# Nanobody substitutions against a BrnT family toxin

Target, a bacterial BrnT family toxin: MVKQHWIDHAIFKWDEAKAESNRRKHGVGFEQAVSAFDDPCALVRYDAAHSQEEDRFHLLGMVGTTLVLLVVFTEQDVIRIISARKATRQEVRYYERHR

Starting nanobody, numbered sequentially along the chain: QVQLVESGGGLVQAGGSLRLSCAASGRIDRRYTVGWFRQAPGKEREIVGAIILAIGLTYYADSVRGRVTISRDYAQNTVYLQMNSLKPEDTAVYYCAARDNSAFGGIPDPDAYDYWGQGTQVTVSS

In silico complex, binder last:
């Protein structure tokens, strides 16, 4: 099986206040969210509902061997992480069905 | 509906360069991902690379990293695959494909793509 690389030369950025708030609210660091982009089985979807001023995407990606995250992001010059949380049970089932 | 037509294939010597074009007739909008896939005889179809049109994010397979570039031209409704330093192992039929990203899908997964071109042959001679 040929290994795939999602982002080979990606640079990530985020708002530090949002990262702190996200850690308090969801228990997820944006540093962990970066690792989800290395998942060759990660799934991507366009967020039509929240893409008025900039195009937003969702990534469902695994970190390590057991943790699936939902990461909300956009890209203009670099990948900007907006939020990240643990995937719901339903999202994990979706991820595993489509990997 | 989207219809895709590849062009630019042909015979090229090893070490050479070739640019493939994927012209869309119909409406490709910003939320689509366009992927380039290839299939050599007796092998599985594999991703070469892809671009998410809205944000210009590109992905490349390990086997071609550093040798290919995907770009887009909205005015001409076209996506390009620039291939450099070509090797005989790059010989294959090359396909462009598109998906609208309305549901979660894996970018390298050919089953996630809804529209496919007919393919263009690339042959790299030694």
């Amino acid at each position: 099986m040929v290994k795939q690389h999602w982002i080979d030369h990606a640079i990530f950025k985020w708002d530090e206040a949002k990262a702190e708030s996200n850690r308090r609210k969801h228990g997820v660091g944006f540093e962990q969210a970066v690792s989800a982009f290395d998942d060759p089985c990660a799934l991507v979807r366009y967020d039509a509902a929240h893409s008025q001023e900039e195009d937003r995407f969702h990534l469902l990606g695994m970190v390590g061997t057991t943790l699936v995250l939902l990461v909300v992001f956009t890209e203009q010059d670099v990948i900007r992480i907006i939020s990240a949380r643990k995937a719901t049970r339903q999202e994990v089932r979706y991820y595993e069905r489509h990997r | 509906q989207v219809q895709l037509v590849e062009s630019g294939g042909g015979l090229v010597q090893a070490g050479g360069s070739l640019r493939l074009s994927c012209a869309a007739s119909g409406r490709i909008d910003r939320r689509y991902t366009v992927g380039w896939f290839r299939q050599a005889p007796g092998k599985e179809r594999e991703i070469v690379g892809a671009i998410i049109l809205a944000i210009g994010l590109t992905y490349y397979a390990d086997s071609v990293r550093g040798r290919v570039t995907i770009s887009r031209d909205y005015a001409q409704n076209t996506v390009y695959l620039q291939m450099n330093s070509l090797k005989p192992e790059d010989t294959a039929v090359y396909y462009c494909a598109a998906r609208d990203n309305s549901a979660f899908g894996g970018i390298p997964d050919p089953d996630a793509y809804d529209y496919w071109g007919q393919g263009t042959q690339v042959t790299v001679s030694s």

All structures and outcomes here are computed predictions, with no laboratory measurement behind them.

## Design 1

Problem: The starting nanobody, the first parent, acquires p.Ile55Asn + p.Tyr59Phe + p.Phe104Ile + p.Gly106Ser. In CDR2, Ile55 meets target Phe57, Phe73 and Glu75, and Tyr59 meets target Trp6. In CDR3, Phe104 nestles among target Leu43, Leu60, Leu70 and Tyr94, while Gly106 grazes target Ala42 and Leu43. Which way does predicted binding move?

Solution: Sharply downward, with no reliable pose. Lost hydrophobic packing is plausible, but no single substitution can be blamed.

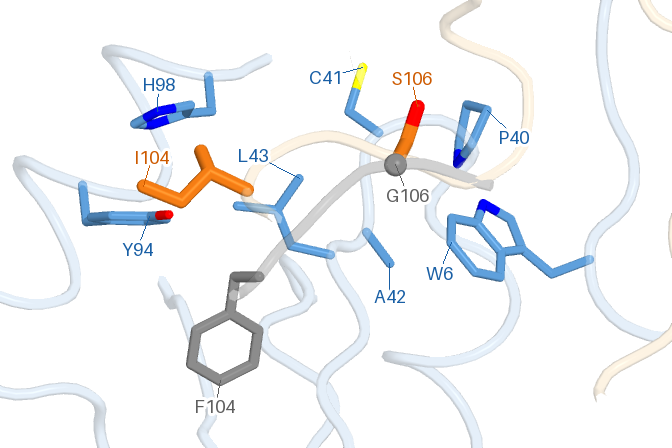
p.Phe104Ile + p.Gly106Ser on the parent's pose near target Leu43 and Tyr94, with old side chains gray, new ones orange and target residues blue. The close-ups each come from a single predicted structure, whose polar contacts are dashed; the text follows the consensus of the predictions, so the two can differ.

## Design 2

Problem: Binder Arg30, in CDR1, forms a salt bridge with target Asp55; binder Gly56 brushes target Glu75. Is p.Arg30Lys + p.Gly56Asn a poorer predicted binder than the parent?

Solution: No, a better one, and it becomes the parent. The pose shifts: Lys30 pairs with target Glu75, Asn56 skims target His9, and binder Ile52 and Ile55 gain target Val44 and Phe37. This new nonpolar packing may outweigh the contacts lost at target Trp6 and Ile7.

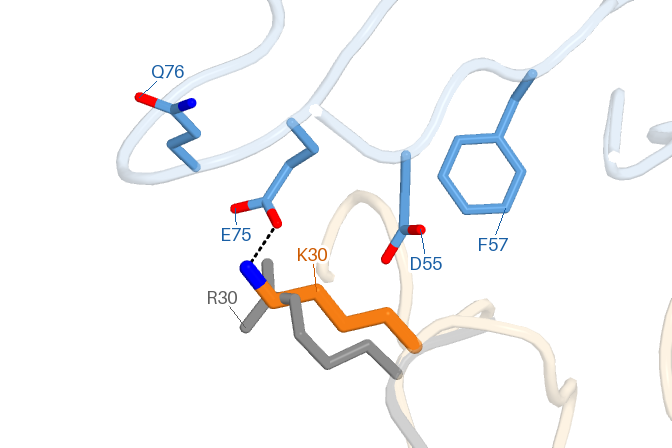
p.Arg30Lys near target Asp55 and Glu75, with the old binder overlaid on the new pose.

## Design 3

Problem: Binder Arg31 touches target Tyr46; Ile55 touches target Phe37, Phe73 and Ile79; Ala103 grazes target Val44 and Arg45; and Phe104 fills its hydrophobic pocket. Is the predicted effect of p.Arg31Leu + p.Ile55Leu + p.Ala103Pro + p.Phe104Asp positive, negative or null?

Solution: Strongly negative; no dependable pose emerges. Placing a carboxylate among leucines is one suspect.

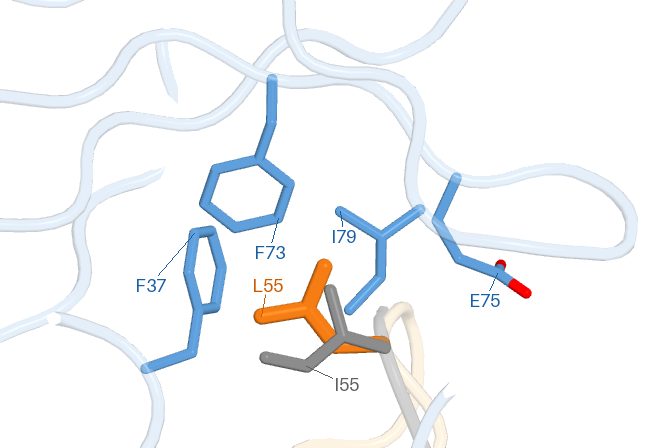
p.Ile55Leu on the parent's pose, near target Phe37, Phe73 and Ile79.

## Design 4

Problem: Binder Ile52 rests against target Val44, and Ala54 against target Phe57. With p.Ile52Phe + p.Ala54Arg, where does predicted binding go?

Solution: Downward. Phe52 adds target Trp6 and Arg54 bridges to target Asp55, but the pose shifts, costing binder Lys30 its salt bridge and Ile55 its contact with target Phe37. The bulkier pair may displace the loop.

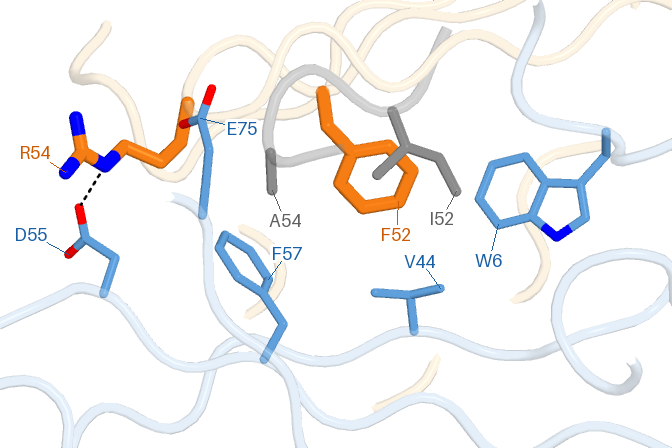
p.Ile52Phe + p.Ala54Arg near target Trp6, Val44 and Asp55.

## Design 5

Problem: Binder Ala54 touches only target Phe57. Is p.Ala54Val expected to bind more poorly than the parent?

Solution: No, better, and it is carried forward. Val54 reaches target Phe57, Phe73 and Glu75, although binder Ile55 loses target Ile79. A compact branched side chain probably fills spare room beside the aromatic rings.

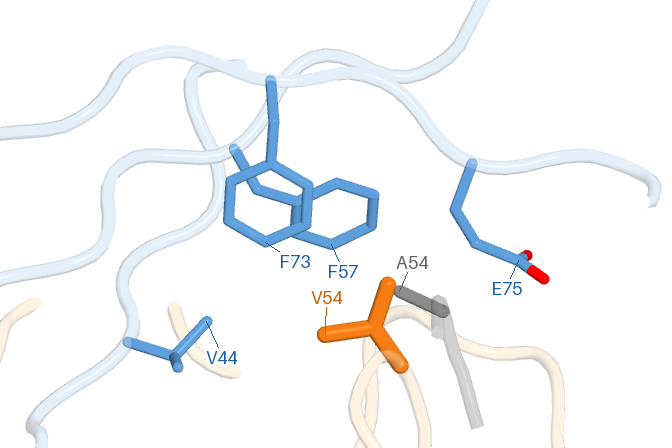
p.Ala54Val beside target Phe57, Phe73 and Glu75.

## Design 6

Problem: Binder Lys30 engages target Glu75 and the Gln76 backbone, Ile52 meets target Val44, Asn56 lacks a steady partner, and Ala103 skims target Val44 and Arg45. What is the predicted effect of p.Lys30Ser + p.Ile52Phe + p.Asn56Ser + p.Ala103Gly?

Solution: Strongly negative. Phe52 adds target Leu43, but Ser30 makes neither of lysine's polar links, and binder Arg31, Ile55 and Leu57 lose contacts. These losses may all contribute.

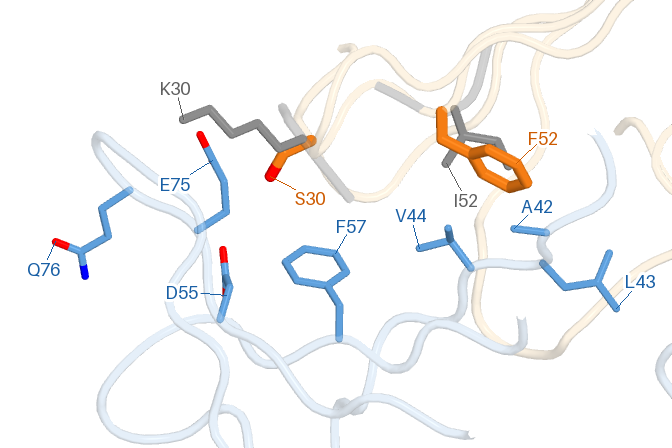
p.Lys30Ser + p.Ile52Phe near target Leu43, Val44 and Glu75.

## Design 7

Problem: Binder Lys30 pairs with target Glu75; Arg31 meets target Tyr46, Asp55 and Phe57; Val54 lies against target Phe57 and Phe73; and Ser102 brushes target Arg45 and Tyr46. Which way does p.Lys30Asn + p.Arg31Met + p.Val54Leu + p.Ser102Phe move predicted binding?

Solution: Far downward, leaving no trustworthy pose. Removing positive charge near target acids could hurt, as could the added bulk.

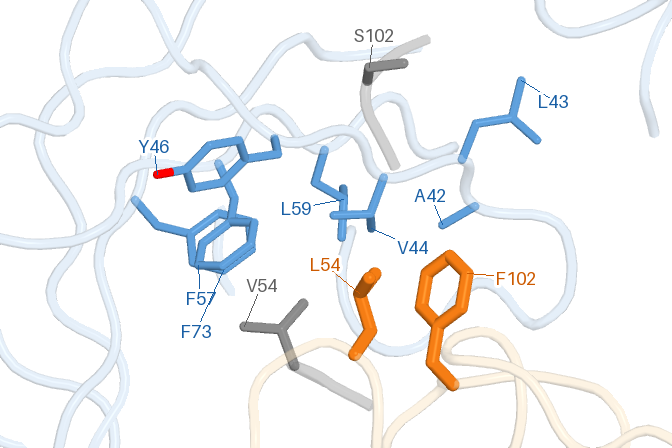
p.Val54Leu + p.Ser102Phe near target Tyr46, Phe57 and Phe73.

## Design 8

Problem: Binder Leu57 lies against target Pro40 and Ala42. Is p.Leu57Lys a poorer predicted binder?

Solution: No, about equivalent, so the parent stays. Lys57 hydrogen-bonds to the backbone of target Phe37, and binder Tyr59 engages target Pro40. Polar contacts seem to offset the lost leucine packing.

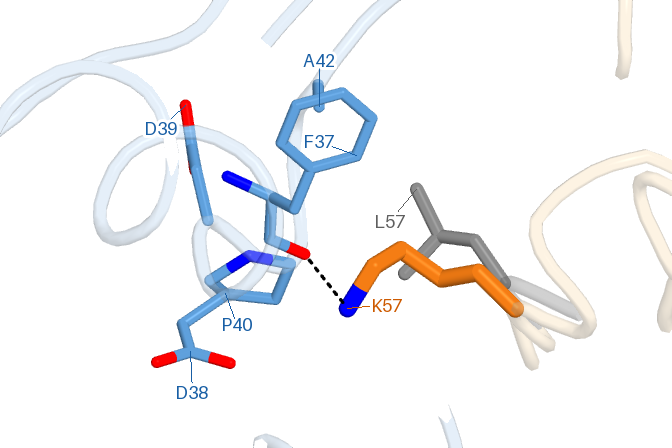
p.Leu57Lys near target Phe37, Pro40 and Ala42.

## Design 9

Problem: Neither binder Tyr59 nor Pro108, in CDR3, steadily contacts the target. Is the expected effect of p.Tyr59Asn + p.Pro108Tyr positive, negative or null?

Solution: Positive, and both enter the parent. Asn59 lies against target Pro40 and hydrogen-bonds to its backbone, while Tyr108 lightly touches the same proline. Engaging this target loop may help, though credit cannot be divided.

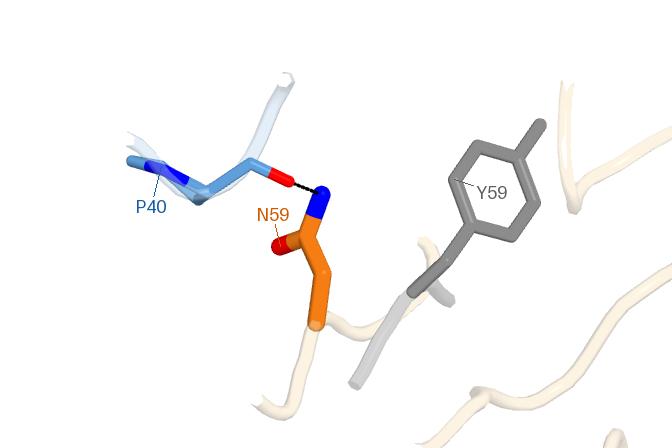
p.Tyr59Asn beside target Pro40.

## Design 10

Problem: Binder Leu57 now touches target His9 and Pro40. If this parent acquires p.Leu57Lys, how does predicted binding move?

Solution: It stays about flat, and leucine remains. Lys57 meets target His9 and Asp38, while the hydrogen bond to target Pro40 passes from binder Asn59 to Tyr108, apparently an even trade.

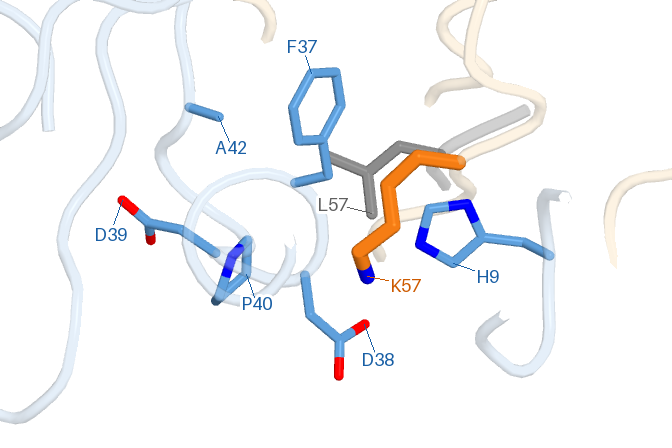
p.Leu57Lys near target His9, Asp38 and Pro40.

## Design 11

Problem: Binder Phe104 contacts target Leu43, Val44, Arg45, His58, Leu60, Leu70 and Tyr94. Is p.Phe104Lys predicted to be a poorer binder?

Solution: Yes, far poorer. Lys104 holds no steady contact, and binder Asn101 loses its backbone hydrogen bond with target Tyr46. A flexible cation probably cannot replace a ring in this largely nonpolar pocket.

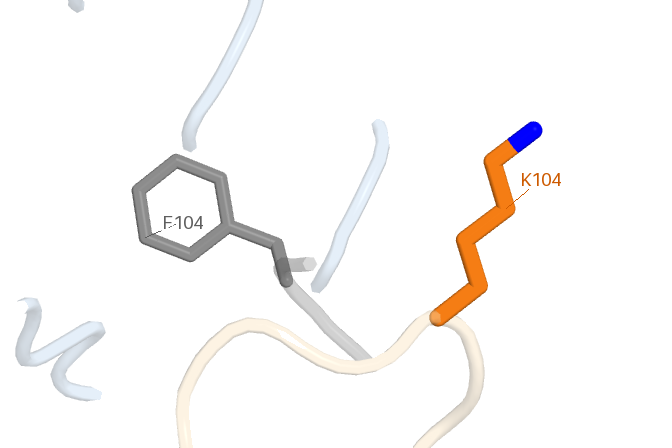
p.Phe104Lys, with the old binder overlaid on the new pose.

## Design 12

Problem: Binder Tyr32, in CDR1, has no lasting target contact. What is the predicted effect of p.Tyr32Trp on affinity?

Solution: Positive, and Trp32 is kept. It also lacks a steady target partner, so the contacts do not explain the gain.

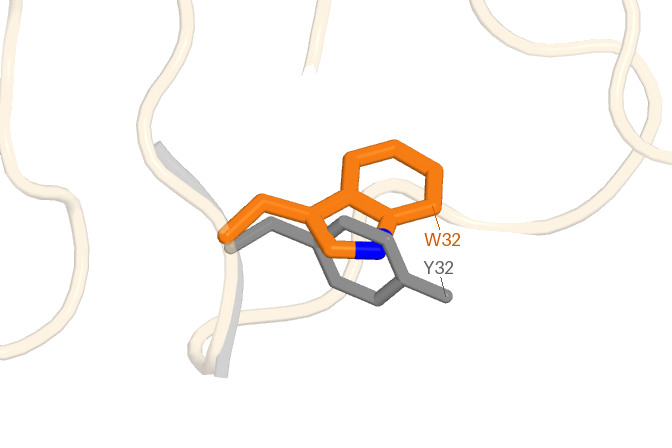
p.Tyr32Trp, with no target residue near enough to draw.

## Design 13

Problem: Binder Leu57 touches target Asp38 and Pro40, Arg99 has no steady partner, Ala103 grazes target Val44 and Arg45, and Gly106 grazes target Leu43 and His98. Where does p.Leu57Lys + p.Arg99Leu + p.Ala103Ile + p.Gly106Ser send predicted binding?

Solution: Upward, and all are retained. Ser106 rests against target His98 and hydrogen-bonds to its backbone, Lys57 meets target His9 and Asp38, and binder Tyr108 settles against target Pro40. Leu99 and Ile103 add no contacts, and binder Lys30 loses some. Lys57 alone was neutral earlier, making serine's bond a plausible but unisolated contributor.

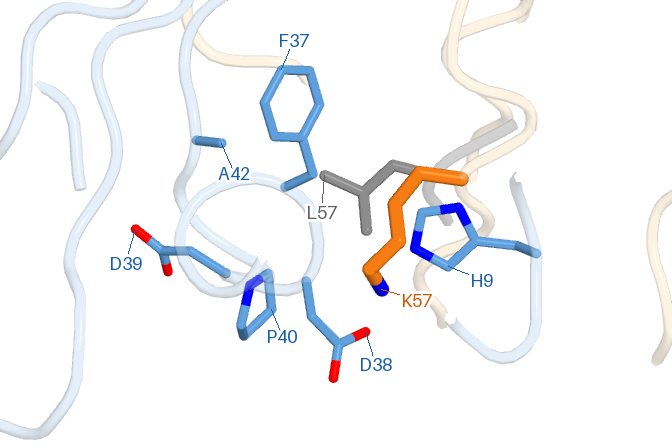
p.Leu57Lys near target His9 and Asp38.

## Design 14

Problem: Binder Ile55 sits among target Phe37, Phe73 and Ile79, its backbone bonded to target His9; Ser106 holds target His98. Is p.Ile55Lys + p.Ser106Tyr a poorer predicted binder?

Solution: Yes, by far, with no credible pose. Charge in a hydrophobic patch or crowding near target His98 could be responsible.

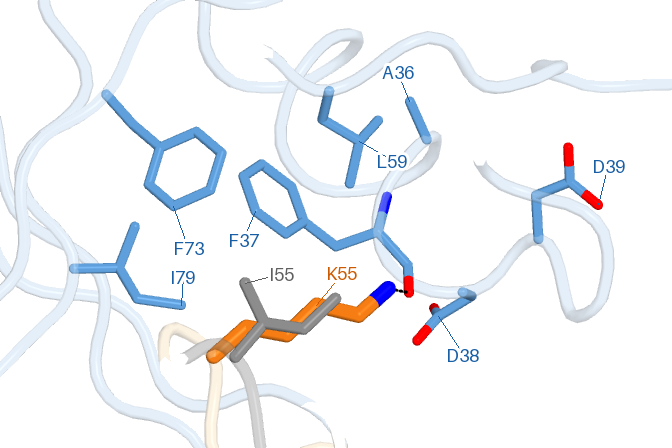
p.Ile55Lys near target Phe37, Phe73 and Ile79.

## Design 15

Problem: Binder Ile55 occupies that same patch, Lys57 meets target His9 and Asp38, Asn59 meets target Pro40, and Asn101 touches target Val44 and bonds backbone to backbone with target Tyr46. What is the predicted effect of p.Ile55Tyr + p.Lys57Leu + p.Asn59Glu + p.Asn101Arg?

Solution: Strongly negative. Tyr55 touches more target residues, yet binder positions 55 and 56 lose their hydrogen bonds to target His9, and Arg101 merely brushes target Tyr46. Extra contact apparently cannot compensate for those bonds.

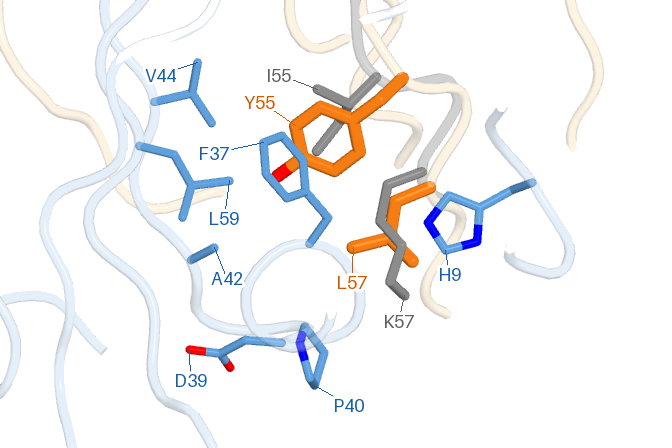
p.Ile55Tyr + p.Lys57Leu near target His9, Phe37 and Val44.

## Design 16

Problem: Binder Tyr108 lies against target Pro40 and hydrogen-bonds to its backbone. Which way does p.Tyr108Arg move predicted binding?

Solution: Sharply downward. Arg108 finds no steady partner. Binder Lys57 and Asn59 gain hydrogen bonds to the target backbone, but CDR2 loses its hold on target His9. Tyrosine may steady both loops.

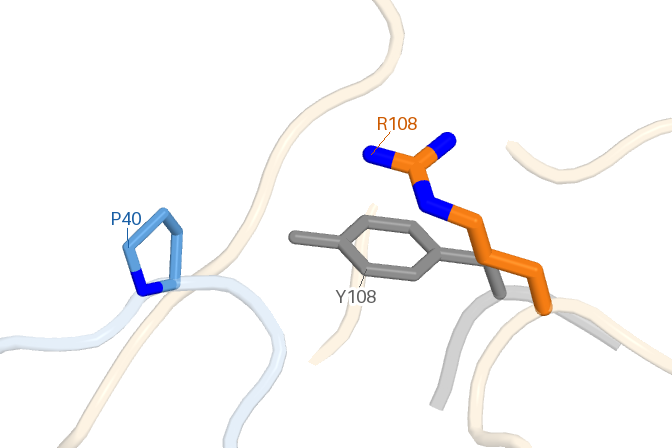
p.Tyr108Arg near target Pro40.

## Design 17

Problem: p.Tyr108Phe removes only the hydroxyl from the binder residue facing target Pro40. Is it a poorer predicted binder?

Solution: Yes, though the drop is smaller than with arginine. Phe108 also loses steady contact, and CDR2 again releases target His9. The hydroxyl probably holds the ring in place.

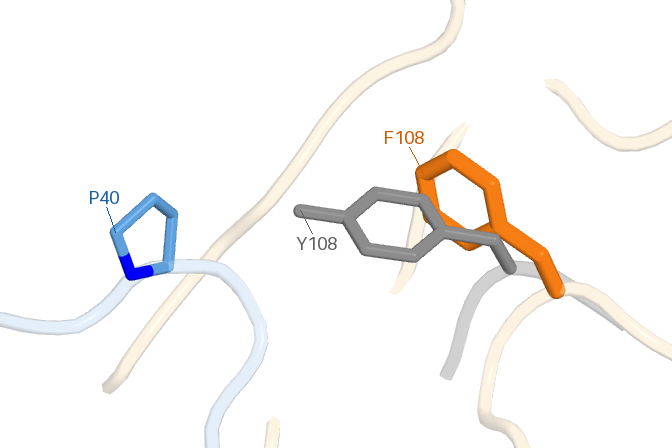
p.Tyr108Phe near target Pro40.

## Design 18

Problem: Binder Phe104 fills its pocket beside target Arg45, and Gly105 skims target Leu43. Is the expected effect of p.Phe104Arg + p.Gly105Lys positive, negative or null?

Solution: Strongly negative. Arg104 retains target Leu43, Leu60 and Tyr94 but loses Val44 and His58, and likely repels nearby target Arg45. Lys105 adds no contact.

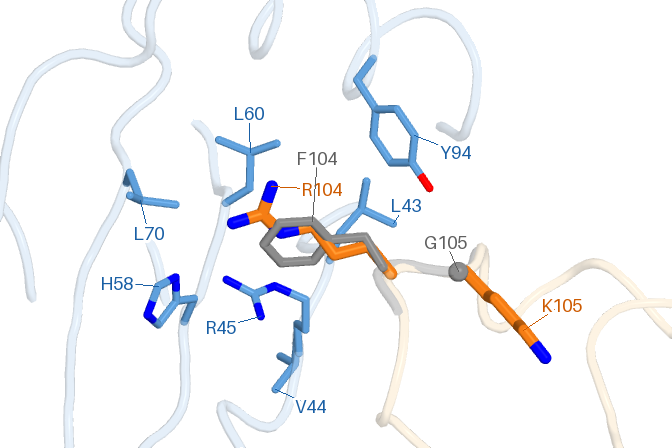
p.Phe104Arg + p.Gly105Lys near target Leu43, Arg45 and Tyr94.

## Design 19

Problem: Binder Phe104 touches target Arg45 as well as the nonpolar pocket lining. With p.Phe104Asp, where does predicted binding go?

Solution: Far downward. Asp104 forms a salt bridge with target Arg45 and a hydrogen bond to target Tyr94, but the hydrophobic packing vanishes and binder Ser106 releases target His98. Complementary charge seems no substitute for filling the pocket.

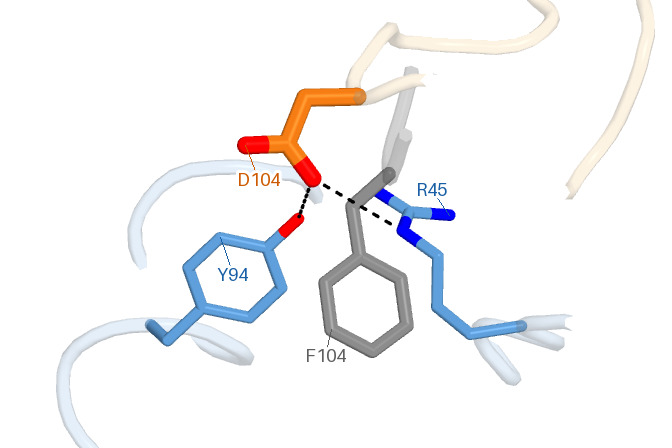
p.Phe104Asp near target Arg45 and Tyr94, with the old binder overlaid on the new pose.

## The resulting nanobody

Design 13 is the best overall, with a confidently modelled interface and far better predicted binding than the start. It carries p.Arg30Lys + p.Tyr32Trp + p.Ala54Val + p.Gly56Asn + p.Leu57Lys + p.Tyr59Asn + p.Arg99Leu + p.Ala103Ile + p.Gly106Ser + p.Pro108Tyr.

Its sequence: QVQLVESGGGLVQAGGSLRLSCAASGRIDKRWTVGWFRQAPGKEREIVGAIILVINKTNYADSVRGRVTISRDYAQNTVYLQMNSLKPEDTAVYYCAALDNSIFGSIYDPDAYDYWGQGTQVTVSS

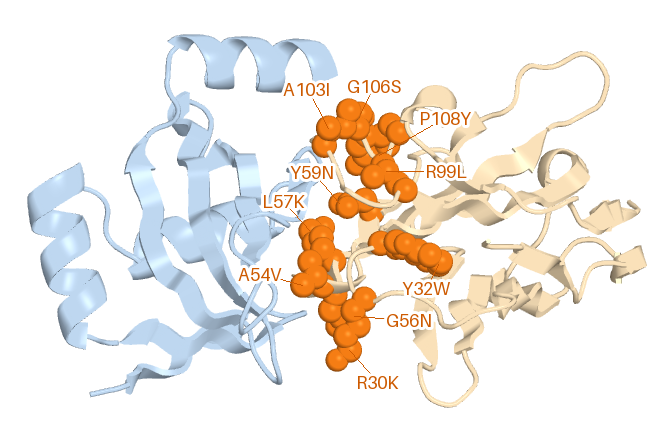
The final complex, with the target pale blue, the binder pale orange and side chains differing from the start as orange spheres.

## What this target wants

The predictions favor phenylalanine at binder position 104, in the pocket formed by target strand residues Leu43, Val44, Arg45, His58 and Leu60 and helical Tyr94. They also favor branched aliphatic side chains in CDR2: Ile52 against target Val44, Val54 against target Phe57 and Phe73, and Ile55 against target Phe37, Phe73 and Ile79. Only Val54 among these is tested alone.

Around this hydrophobic core, the favored design hydrogen-bonds to the target backbone: binder Asn56 to His9, Asn101 to Tyr46, Ser106 to His98 and Tyr108 to Pro40. Position 108 appears to need its hydroxyl as well as its ring. Binder Arg31 covers target Tyr46 and Phe57, position 57 accepts leucine or lysine, and Trp32 helps for reasons the contacts leave open.

The predictions argue against charge at binder position 104, even when it forms a salt bridge, and against arginine or phenylalanine at 108. More tentatively, since these come only in combinations, they disfavor phenylalanine at 52, side chains larger than valine at 54, and replacing Ile55.